The starting design is a 90-residue helical minibinder, modelled against a CENP-V/GFA domain-containing protein from Sordariomycetes. All structures and binding outcomes here come from computational prediction, and none has been measured in the lab.

Starting design: GDAELLRKAYHEIFILLFNVAQDATPEDDEKIKRVSRAFFELKASKKTLRYAERETARVRKLEKSGKVSKEDIKRMRKEILAELDRRVRQ

Target: MTTKGSCACGAIAYQFEGEAATKALCHCIDCQKWTGGAFTSNAVVPRTAFSVTKGTPRTWDAVGASGKINKHFFCGDCGSSLYTELEVMPDVTCVKAGGLDGGAASLDGVINVEFYTKDRVSYLGEAQDAQQMTHFG

Predicted complex (target, then binder):
């Protein structure tokens, strides 16, 4: 099964094979600022299953308190947030599910975990049955 | 079935590795890399998948109970990682 995504302007396209290992919401402040939303929706996939098929994303390195890098990939033309690569987890890609080409069908489904629930805005509740993590643990 | 075990194990491994990475020593980082590769690039054995799913779920239940200190939870996760590392190196 191939799942496809793209930036809003179409300059960048990407895809991944198979099922996501984890579907996650991340409420951290960086996710809020980077996307202008209340959280990011994530499909966590093996990095070997992910590829960019058109264009070249721009990057931004967020540096955490540990000194470890979370590399953010986005479209330099339209600003769309596409995926991240975590130095702490070099074998996965965290695909921002809002860029997947299925719209609601790509965003729907079970959320396995929510990260940084300490930053979750008060108008949102917990996703049903999702593991709740204040930070990482 | 087998597909559900695989997905559950991959999810639990992702969570385990993410948690350990927060205060990892260089030795921990090397174990994270080997275990991550074994699960996400290579095929871990079904016995190893069952171990991973069972033990990480047990620690998550203990953490949620609030009856175990954060330091003990961290230690337990590092012990699971060490055992997974031993299994994937064989």
């Amino acid at each position: 099964m191939t799942t496809k995504g793209s930036c809003a302007c179409g300059a960048i396209a990407y895809q991944f094979e198979g099922e996501a290992a984890t579907k996650a919401l991340c409420h951290c402040i960086d996710c809020q600022k980077w996307t202008g939303g209340a959280f990011t929706s994530n499909a966590v996939v093996p990095r070997t299953a992910f590829s960019v098929t058109k264009g070249t994303p721009r990057t931004w390195d967020a540096v955490g308190a540990s000194g470890k890098i979370n590399k953010h990939f986005f479209c330099g033309d339209c600003g769309s947030s596409l995926y991240t690569e975590l130095e702490v987890m070099p074998d996965v890609t965290c695909v921002k599910a809002g860029g997947l080409d299925g719209g609601a069908a790509s965003l729907d489904g079970v959320i396995n975990v929510e990260f940084y629930t300490k930053d979750r805005v008060s108008y949102l509740g917990e996703a049903q049955d999702a593991q709740q993590m204040t930070h990482f643990g | 079935g087998d597909a559900e075990l695989l997905r559950k194990a991959y999810h639990e491994i992702f969570i385990l590795l993410f948690n350990v990475a927060q205060d990892a020593t260089p030795e921990d980082d090397e174990k994270i890399k080997r275990v991550s590769r074994a699960f996400f690039e290579l095929k871990a054995s079904k016995k190893t998948l069952r171990y991973a799913e069972r033990e990480t779920a047990r620690v998550r239940k203990l953490e949620k109970s609030g009856k175990v200190s954060k330091e003990d939870i961290k230690r337990m996760r590092k012990e699971i990682l060490a055992e997974l590392d031993r299994r994937v190196r064989q």

The binder sits on the target with its first two helices. On helix 1, F14, I15, L17 and F18 cover a largely hydrophobic surface that includes the target's V44, L86, M89, V113, F115 and F136, while H11 hydrogen-bonds to target T22. On helix 2, F40 rests against target P46, D91 and V92, S36 hydrogen-bonds to target D91, and D29 forms a salt bridge with target K68. Each mutant is made from the current lead and compared with it, beginning with this design.

## Mutant 1: F14R

The binder is changed by F14R, and the predicted result is a large impairment of binding. F14 on helix 1 nestles among target T22, V44, M89 and F115. Arginine would bring a charge into this mostly nonpolar site, probably at a steep cost in lost hydration. The mutant cannot be placed reliably on the target, so its contacts are unknown. F14 stays.

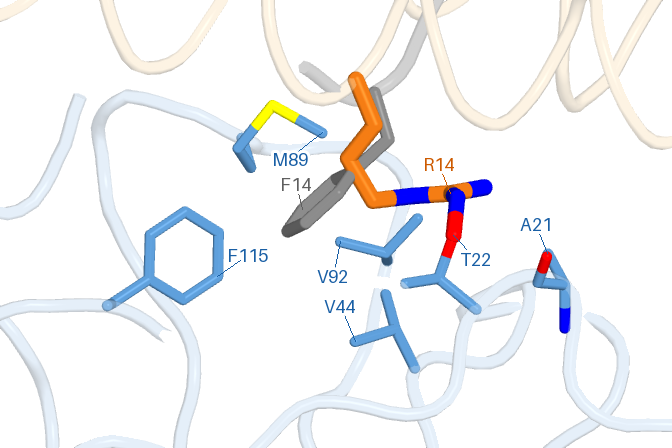
F14R near target T22, V44, M89 and F115, with the old side chain gray, the new one orange and target residues blue. Only one of the repeated predictions is pictured each time, with dashes for its possible hydrogen bonds; only those that persist from model to model count as bonds in the text.

## Mutant 2: Y10M

Y10M appears highly beneficial to predicted binding. On helix 1, tyrosine only grazes target A21, whereas methionine settles against it. Binder H11 also gains a hydrogen bond to target Q131. A flexible, nonpolar chain may fit against the small alanine more easily than a rigid ring can. This mutant becomes the current lead.

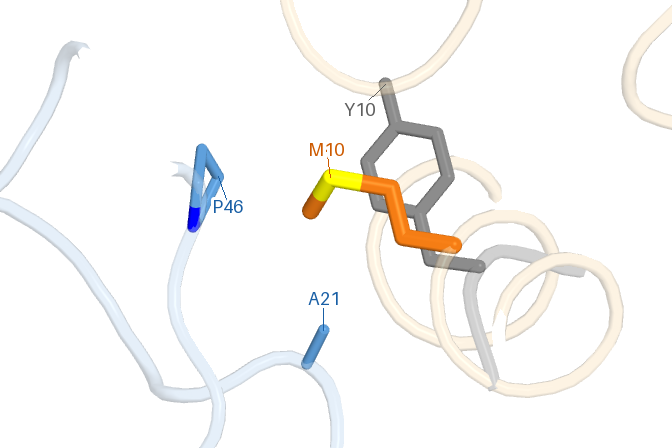
Y10M beside target A21 and P46.

## Mutant 3: H11V

The H11V variant is predicted to bind less strongly. Histidine hydrogen-bonds to target T22 and Q131 and lies against T22 and N112; valine retains only the N112 contact. Binder E12, I15 and N19 pick up contacts with target Q131 or G137, but I15 leaves target F115 and F40 leaves target D91. Valine's lack of a hydrogen-bonding group is a plausible cause of the setback. The lead keeps H11.

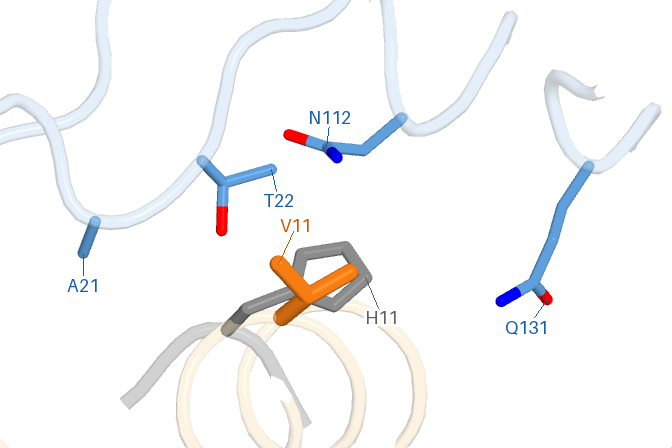
H11V with target T22, N112 and Q131.

## Mutant 4: I15W

What I15W does to modelled binding is weaken it greatly. Isoleucine on helix 1 fits against target V113, F115 and M133. Tryptophan still meets V113 and M133 but trades F115 for the polar Q131. Its broad ring system may be too large to sit where isoleucine does, so the added hydrophobic surface would bring no benefit. The swap is dropped.

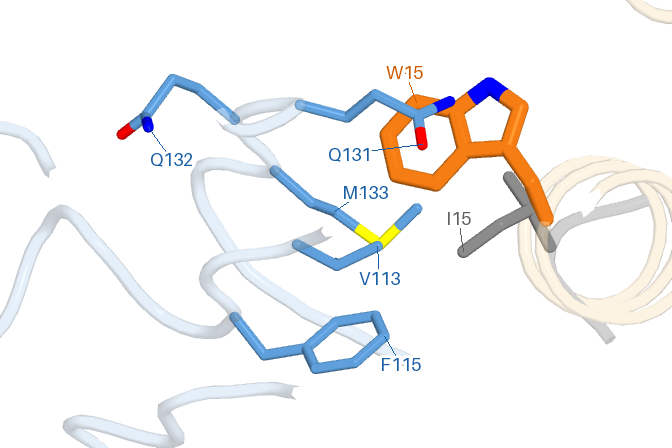
I15W among target V113, F115, Q131 and M133.

## Mutant 5: R7E

With R7E, the binder's predicted hold on the target loosens sharply. R7, early in helix 1, donates a hydrogen bond to the backbone of target A21. Glutamate is shorter, cannot donate that bond and hardly reaches A21. The reversed charge may also be unwelcome near target E19, although this swap cannot separate the two effects. R7 is retained.

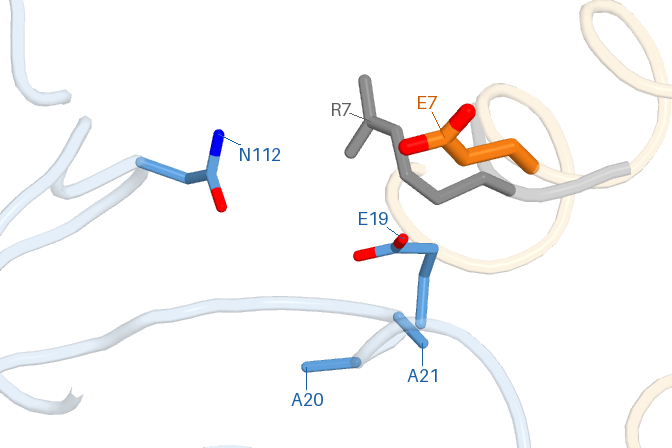
R7E near target E19, A20 and A21.

## Mutant 6: F40Y

The binder is changed by F40Y, with essentially no net effect on computed binding. Either ring on helix 2 lies against target P46, D91 and V92, which suggests there is room for the hydroxyl. Elsewhere, binder M10 eases away from target A21 and S36 from target D91, while binder E41 no longer sits near the like charge of D91. These shifts may offset one another. The lead keeps F40.

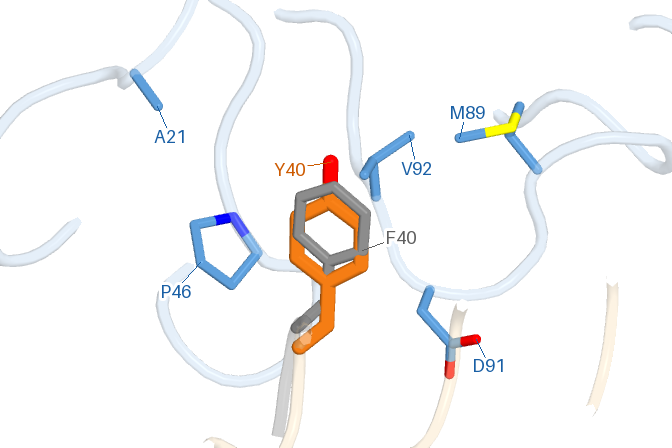
F40Y against target P46, D91 and V92.

## Mutant 7: F40I

F40I appears severely detrimental to modelled binding. Isoleucine still touches target P46 and D91 but misses V92. The effects extend to helix 1, where F14 and I15 lose target F115 and H11 loses its bond to target Q131. A shorter, branched side chain may fail to support the way the whole binder is seated. The swap is set aside.

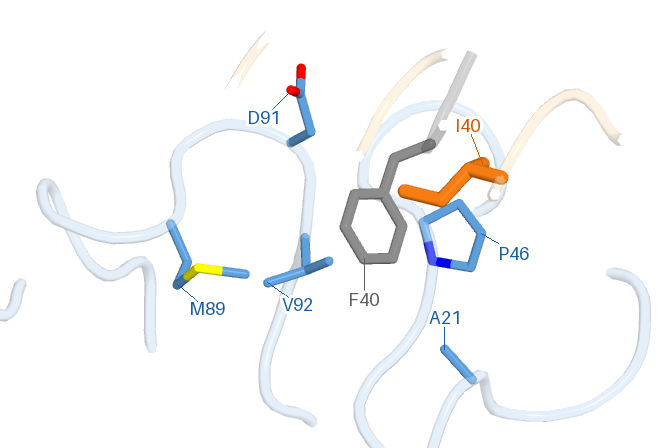
F40I with target P46, D91 and V92.

## Mutant 8: F18L

The F18L variant is expected to bind more strongly. In the current lead, F18 on helix 1 contacts only target F115, whereas leucine meets M89, F115 and F136. The smaller side chain seems to nest better among these hydrophobic groups. Binder N19 also reaches target G137, although binder A21 loses target V88 and the salt bridge from D29 to target K68 opens. The current lead now carries Y10M and F18L.

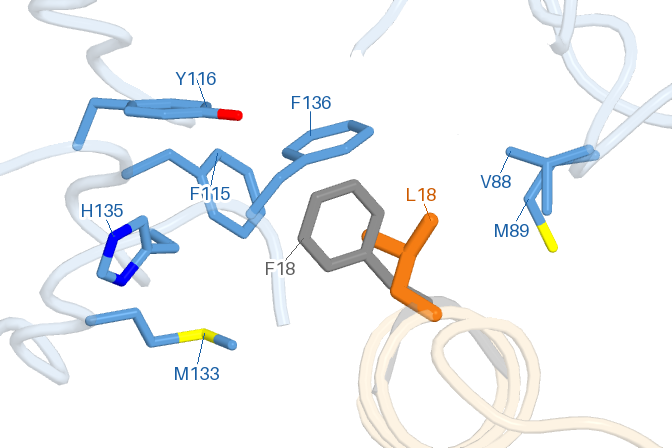
F18L among target M89, F115 and F136.

## Mutant 9: M10I

What M10I does to predicted binding is weaken it. Both side chains rest on target A21, so the contacts do not explain the difference. One possibility is that isoleucine, which branches next to the backbone, has less freedom to adopt the shape this spot requires. M10 stays.

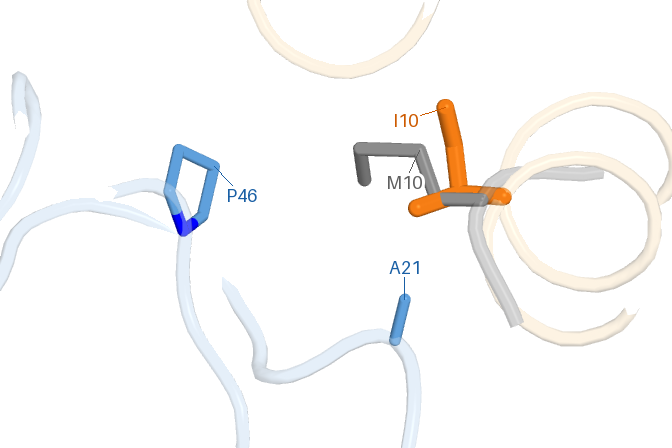
M10I next to target A21 and P46.

## Mutant 10: S36A

With S36A, the binder's computed hold is about unchanged. Serine on helix 2 hydrogen-bonds to target D91, while alanine only brushes D91 and M89. The salt bridge between binder D29 and target K68 returns. Either it compensates, or the serine bond is worth little, as is common when water can serve as an alternative partner. The lead keeps S36.

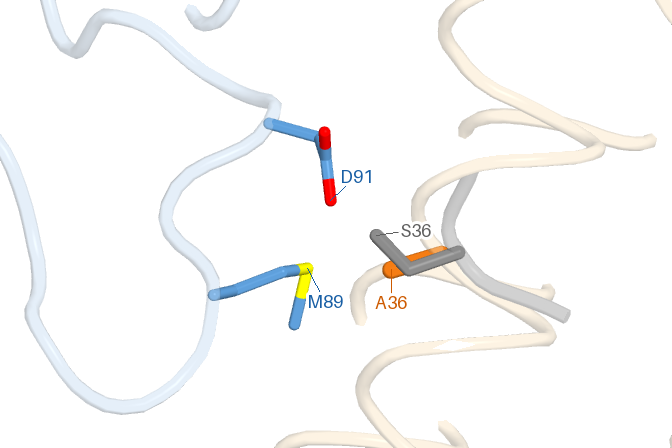
S36A beside target M89 and D91.

## Mutant 11: K33H

The binder is changed by K33H, and no real change in binding is predicted to follow. Lysine on helix 2 makes only glancing contact with target D91, and histidine is similarly peripheral to target P90 and D91. With so little engagement, there is probably little to gain or lose. The swap is not carried forward.

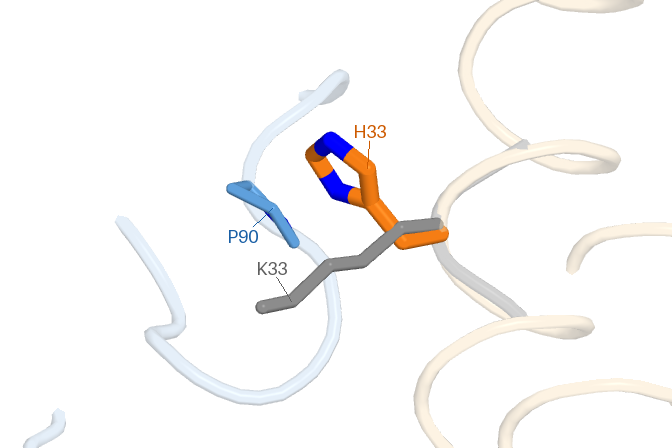
K33H near target P90.

## Mutant 12: L18M

L18M appears largely inconsequential for predicted binding. Methionine keeps leucine's contact with target F136 but exchanges target M89 and F115 for L86, and binder D29 regains its salt bridge with target K68. This patch seems to accept either medium-sized, nonaromatic hydrophobic side chain, even though they settle differently. L18 remains in the lead.

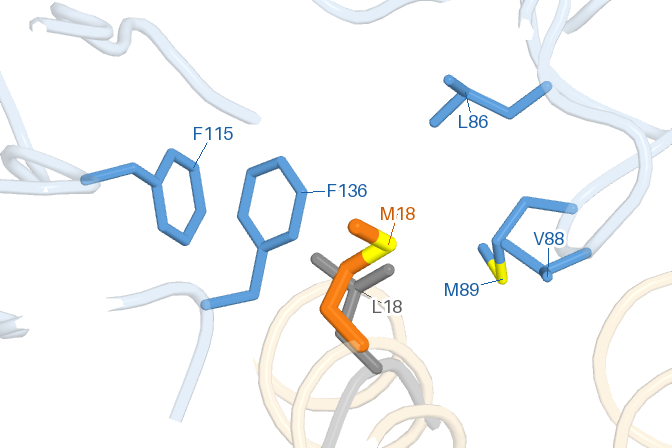
L18M among target L86, M89, F115 and F136.

## Mutant 13: S36I

The S36I variant is predicted to bind far less strongly. Isoleucine presses against target M89 and D91 in place of serine's hydrogen bond. Binder R37 loses a backbone hydrogen bond to D91, and H11 sits less snugly on target T22. Binder A21 regains target V88 and E41 moves clear of D91, evidently without making up the difference. Since alanine gives up the serine bond harmlessly, the likelier problem is bulk crowded against the target's loop. S36 stays.

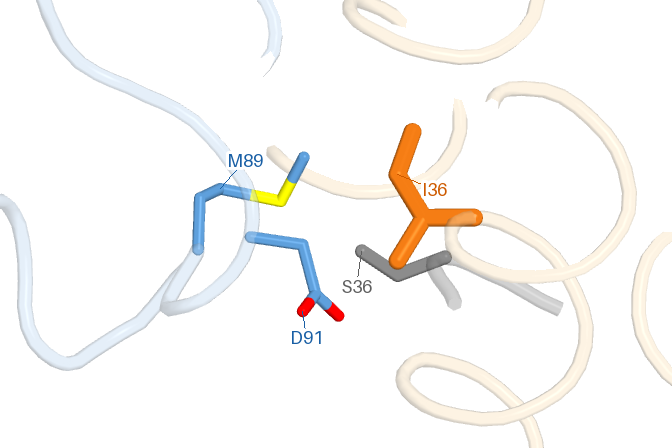
S36I beside target M89 and D91.

## Mutant 14: F40W

What F40W does to computed binding is weaken it. Tryptophan preserves contact with target P46, D91 and V92 but leaves target M89 and extends to target A21, which binder M10 no longer meets. Separately, the binder's own A21 gains target V88. The larger ring may intrude on M10's space, making a single six-membered ring the better size at position 40. The swap is dropped.

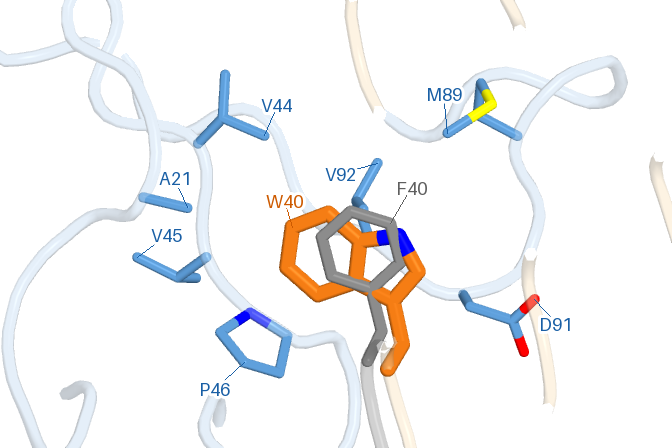
F40W with target A21, P46, M89, D91 and V92.

## Mutant 15: L17G

With L17G, the binder's predicted hold tightens. Leucine on helix 1 leans on target M89, and glycine all but gives up that contact. Its neighbours gain, however: F14 reaches target C94, binder A21 meets target V88, and N19 trades its contact with target G137 for a hydrogen bond to the backbone of target F136. On helix 2, S36 and R37 lose hydrogen bonds to target D91.

Glycine usually destabilizes a helix, but removing the side chain may let this one settle closer around M89. L17G joins Y10M and F18L in the current lead.

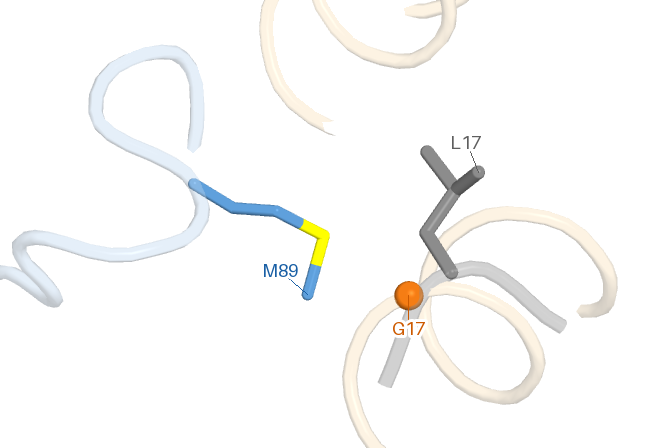
L17G next to target M89.

## Mutant 16: N19Q

The binder is changed by N19Q, and modelled binding comes out about the same. The longer glutamine on helix 1 lies against target M133 and G137 instead of bonding to the backbone of target F136. Binder Q22 also loses its bond to that backbone, and R60 on helix 3 loses one to target Q131. Added surface contact may balance the missing hydrogen bonds. The lead keeps N19.

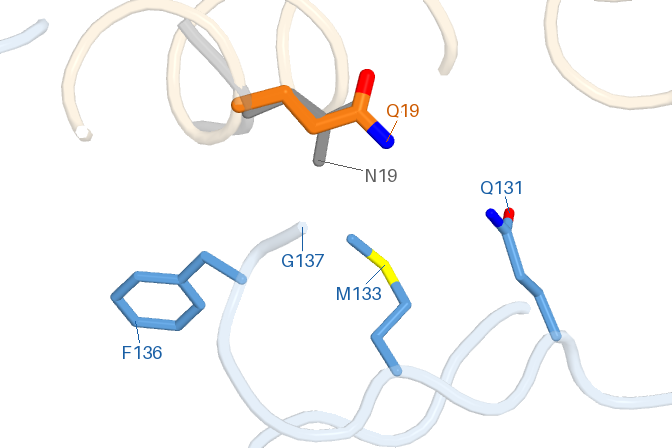
N19Q near target M133, F136 and G137.

## Mutant 17: H11N

H11N appears to make little difference to predicted binding. Asparagine preserves the hydrogen bond to target T22 and the contact with target N112, though it fits less closely against T22 and binder I15 loses target F115. Read alongside H11V, this suggests that hydrogen bonding matters more here than the histidine ring itself. H11 is retained.

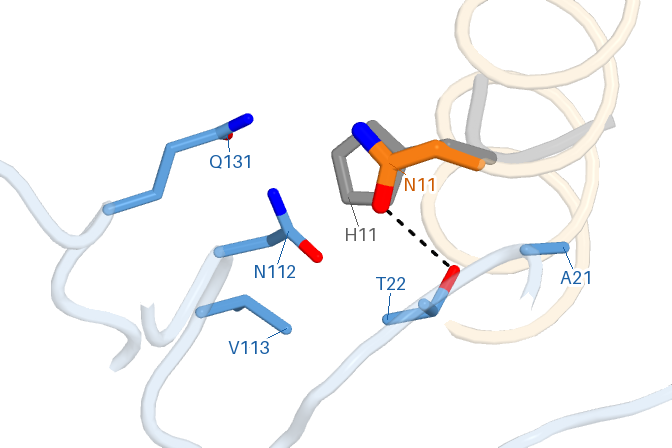
H11N with target T22, N112 and Q131.

## Mutant 18: M10F

The M10F variant is expected to bind less strongly. Phenylalanine still contacts target A21, but binder L18 and I32 both lose target M89, and R60 loses its bond to target Q131. A rigid ring may nudge the binder out of position, an interpretation that also fits methionine's advantage over tyrosine. The swap is not kept.

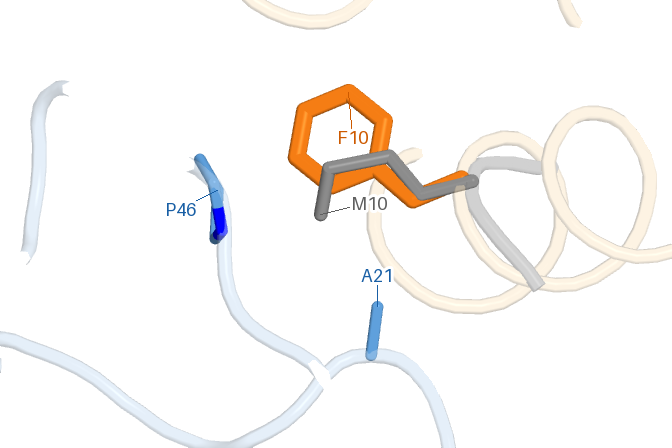
M10F beside target A21 and P46.

## Mutant 19: L18E

What L18E does to modelled binding is weaken it. Glutamate still touches target M89 and F136 but loses F115, and binder N19 no longer bonds to the F136 backbone. A carboxylate is probably costly to shield from water in a patch that suits leucine and methionine. L18 stays.

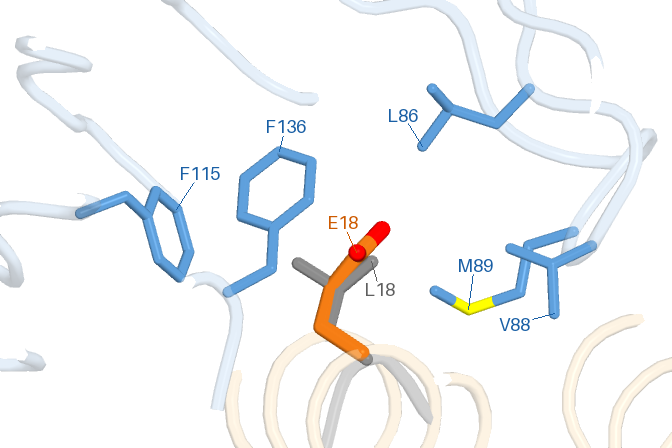
L18E among target M89, F115 and F136.

## The final design and what the target wants

The best design in the series carries Y10M, L17G and F18L. Its interface is modelled with confidence, and its predicted binding is far better than that of the start.

Final design: GDAELLRKAMHEIFILGLNVAQDATPEDDEKIKRVSRAFFELKASKKTLRYAERETARVRKLEKSGKVSKEDIKRMRKEILAELDRRVRQ

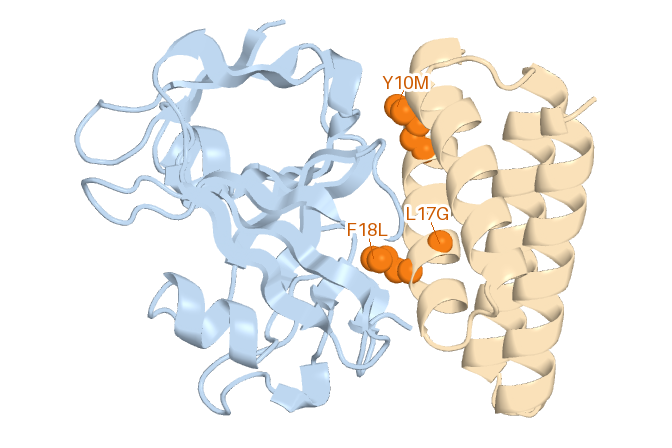
The final complex, with the target pale blue, the binder pale orange and the changes Y10M, L17G and F18L as orange spheres.

The predictions favor a closely fitted hydrophobic face on binder helix 1. Phenylalanine at 14 sits among target V44, M89, V92, C94 and F115, and isoleucine at 15 covers target V113, F115 and M133. Position 18 does best with leucine or methionine against target F136. Flexible methionine is preferred at 10, over target A21, and glycine outperforms leucine at 17, beside target M89.

Around that face, they favor arginine at binder position 7 for the backbone of target A21, and histidine or asparagine at 11 for target T22. On helix 2, position 40 suits phenylalanine or tyrosine against target P46 and V92, and position 36 should stay small. Positions 19 and 33 each tolerate the one alternative tried.

The changes they disfavor in the binder are arginine at 14, glutamate at 7 or 18, tryptophan at 15 or 40, aromatic rings at 10, valine at 11, and isoleucine at 10, 36 or 40. In these models, a side chain's shape and its effect on its neighbours count for more than hydrophobic bulk alone.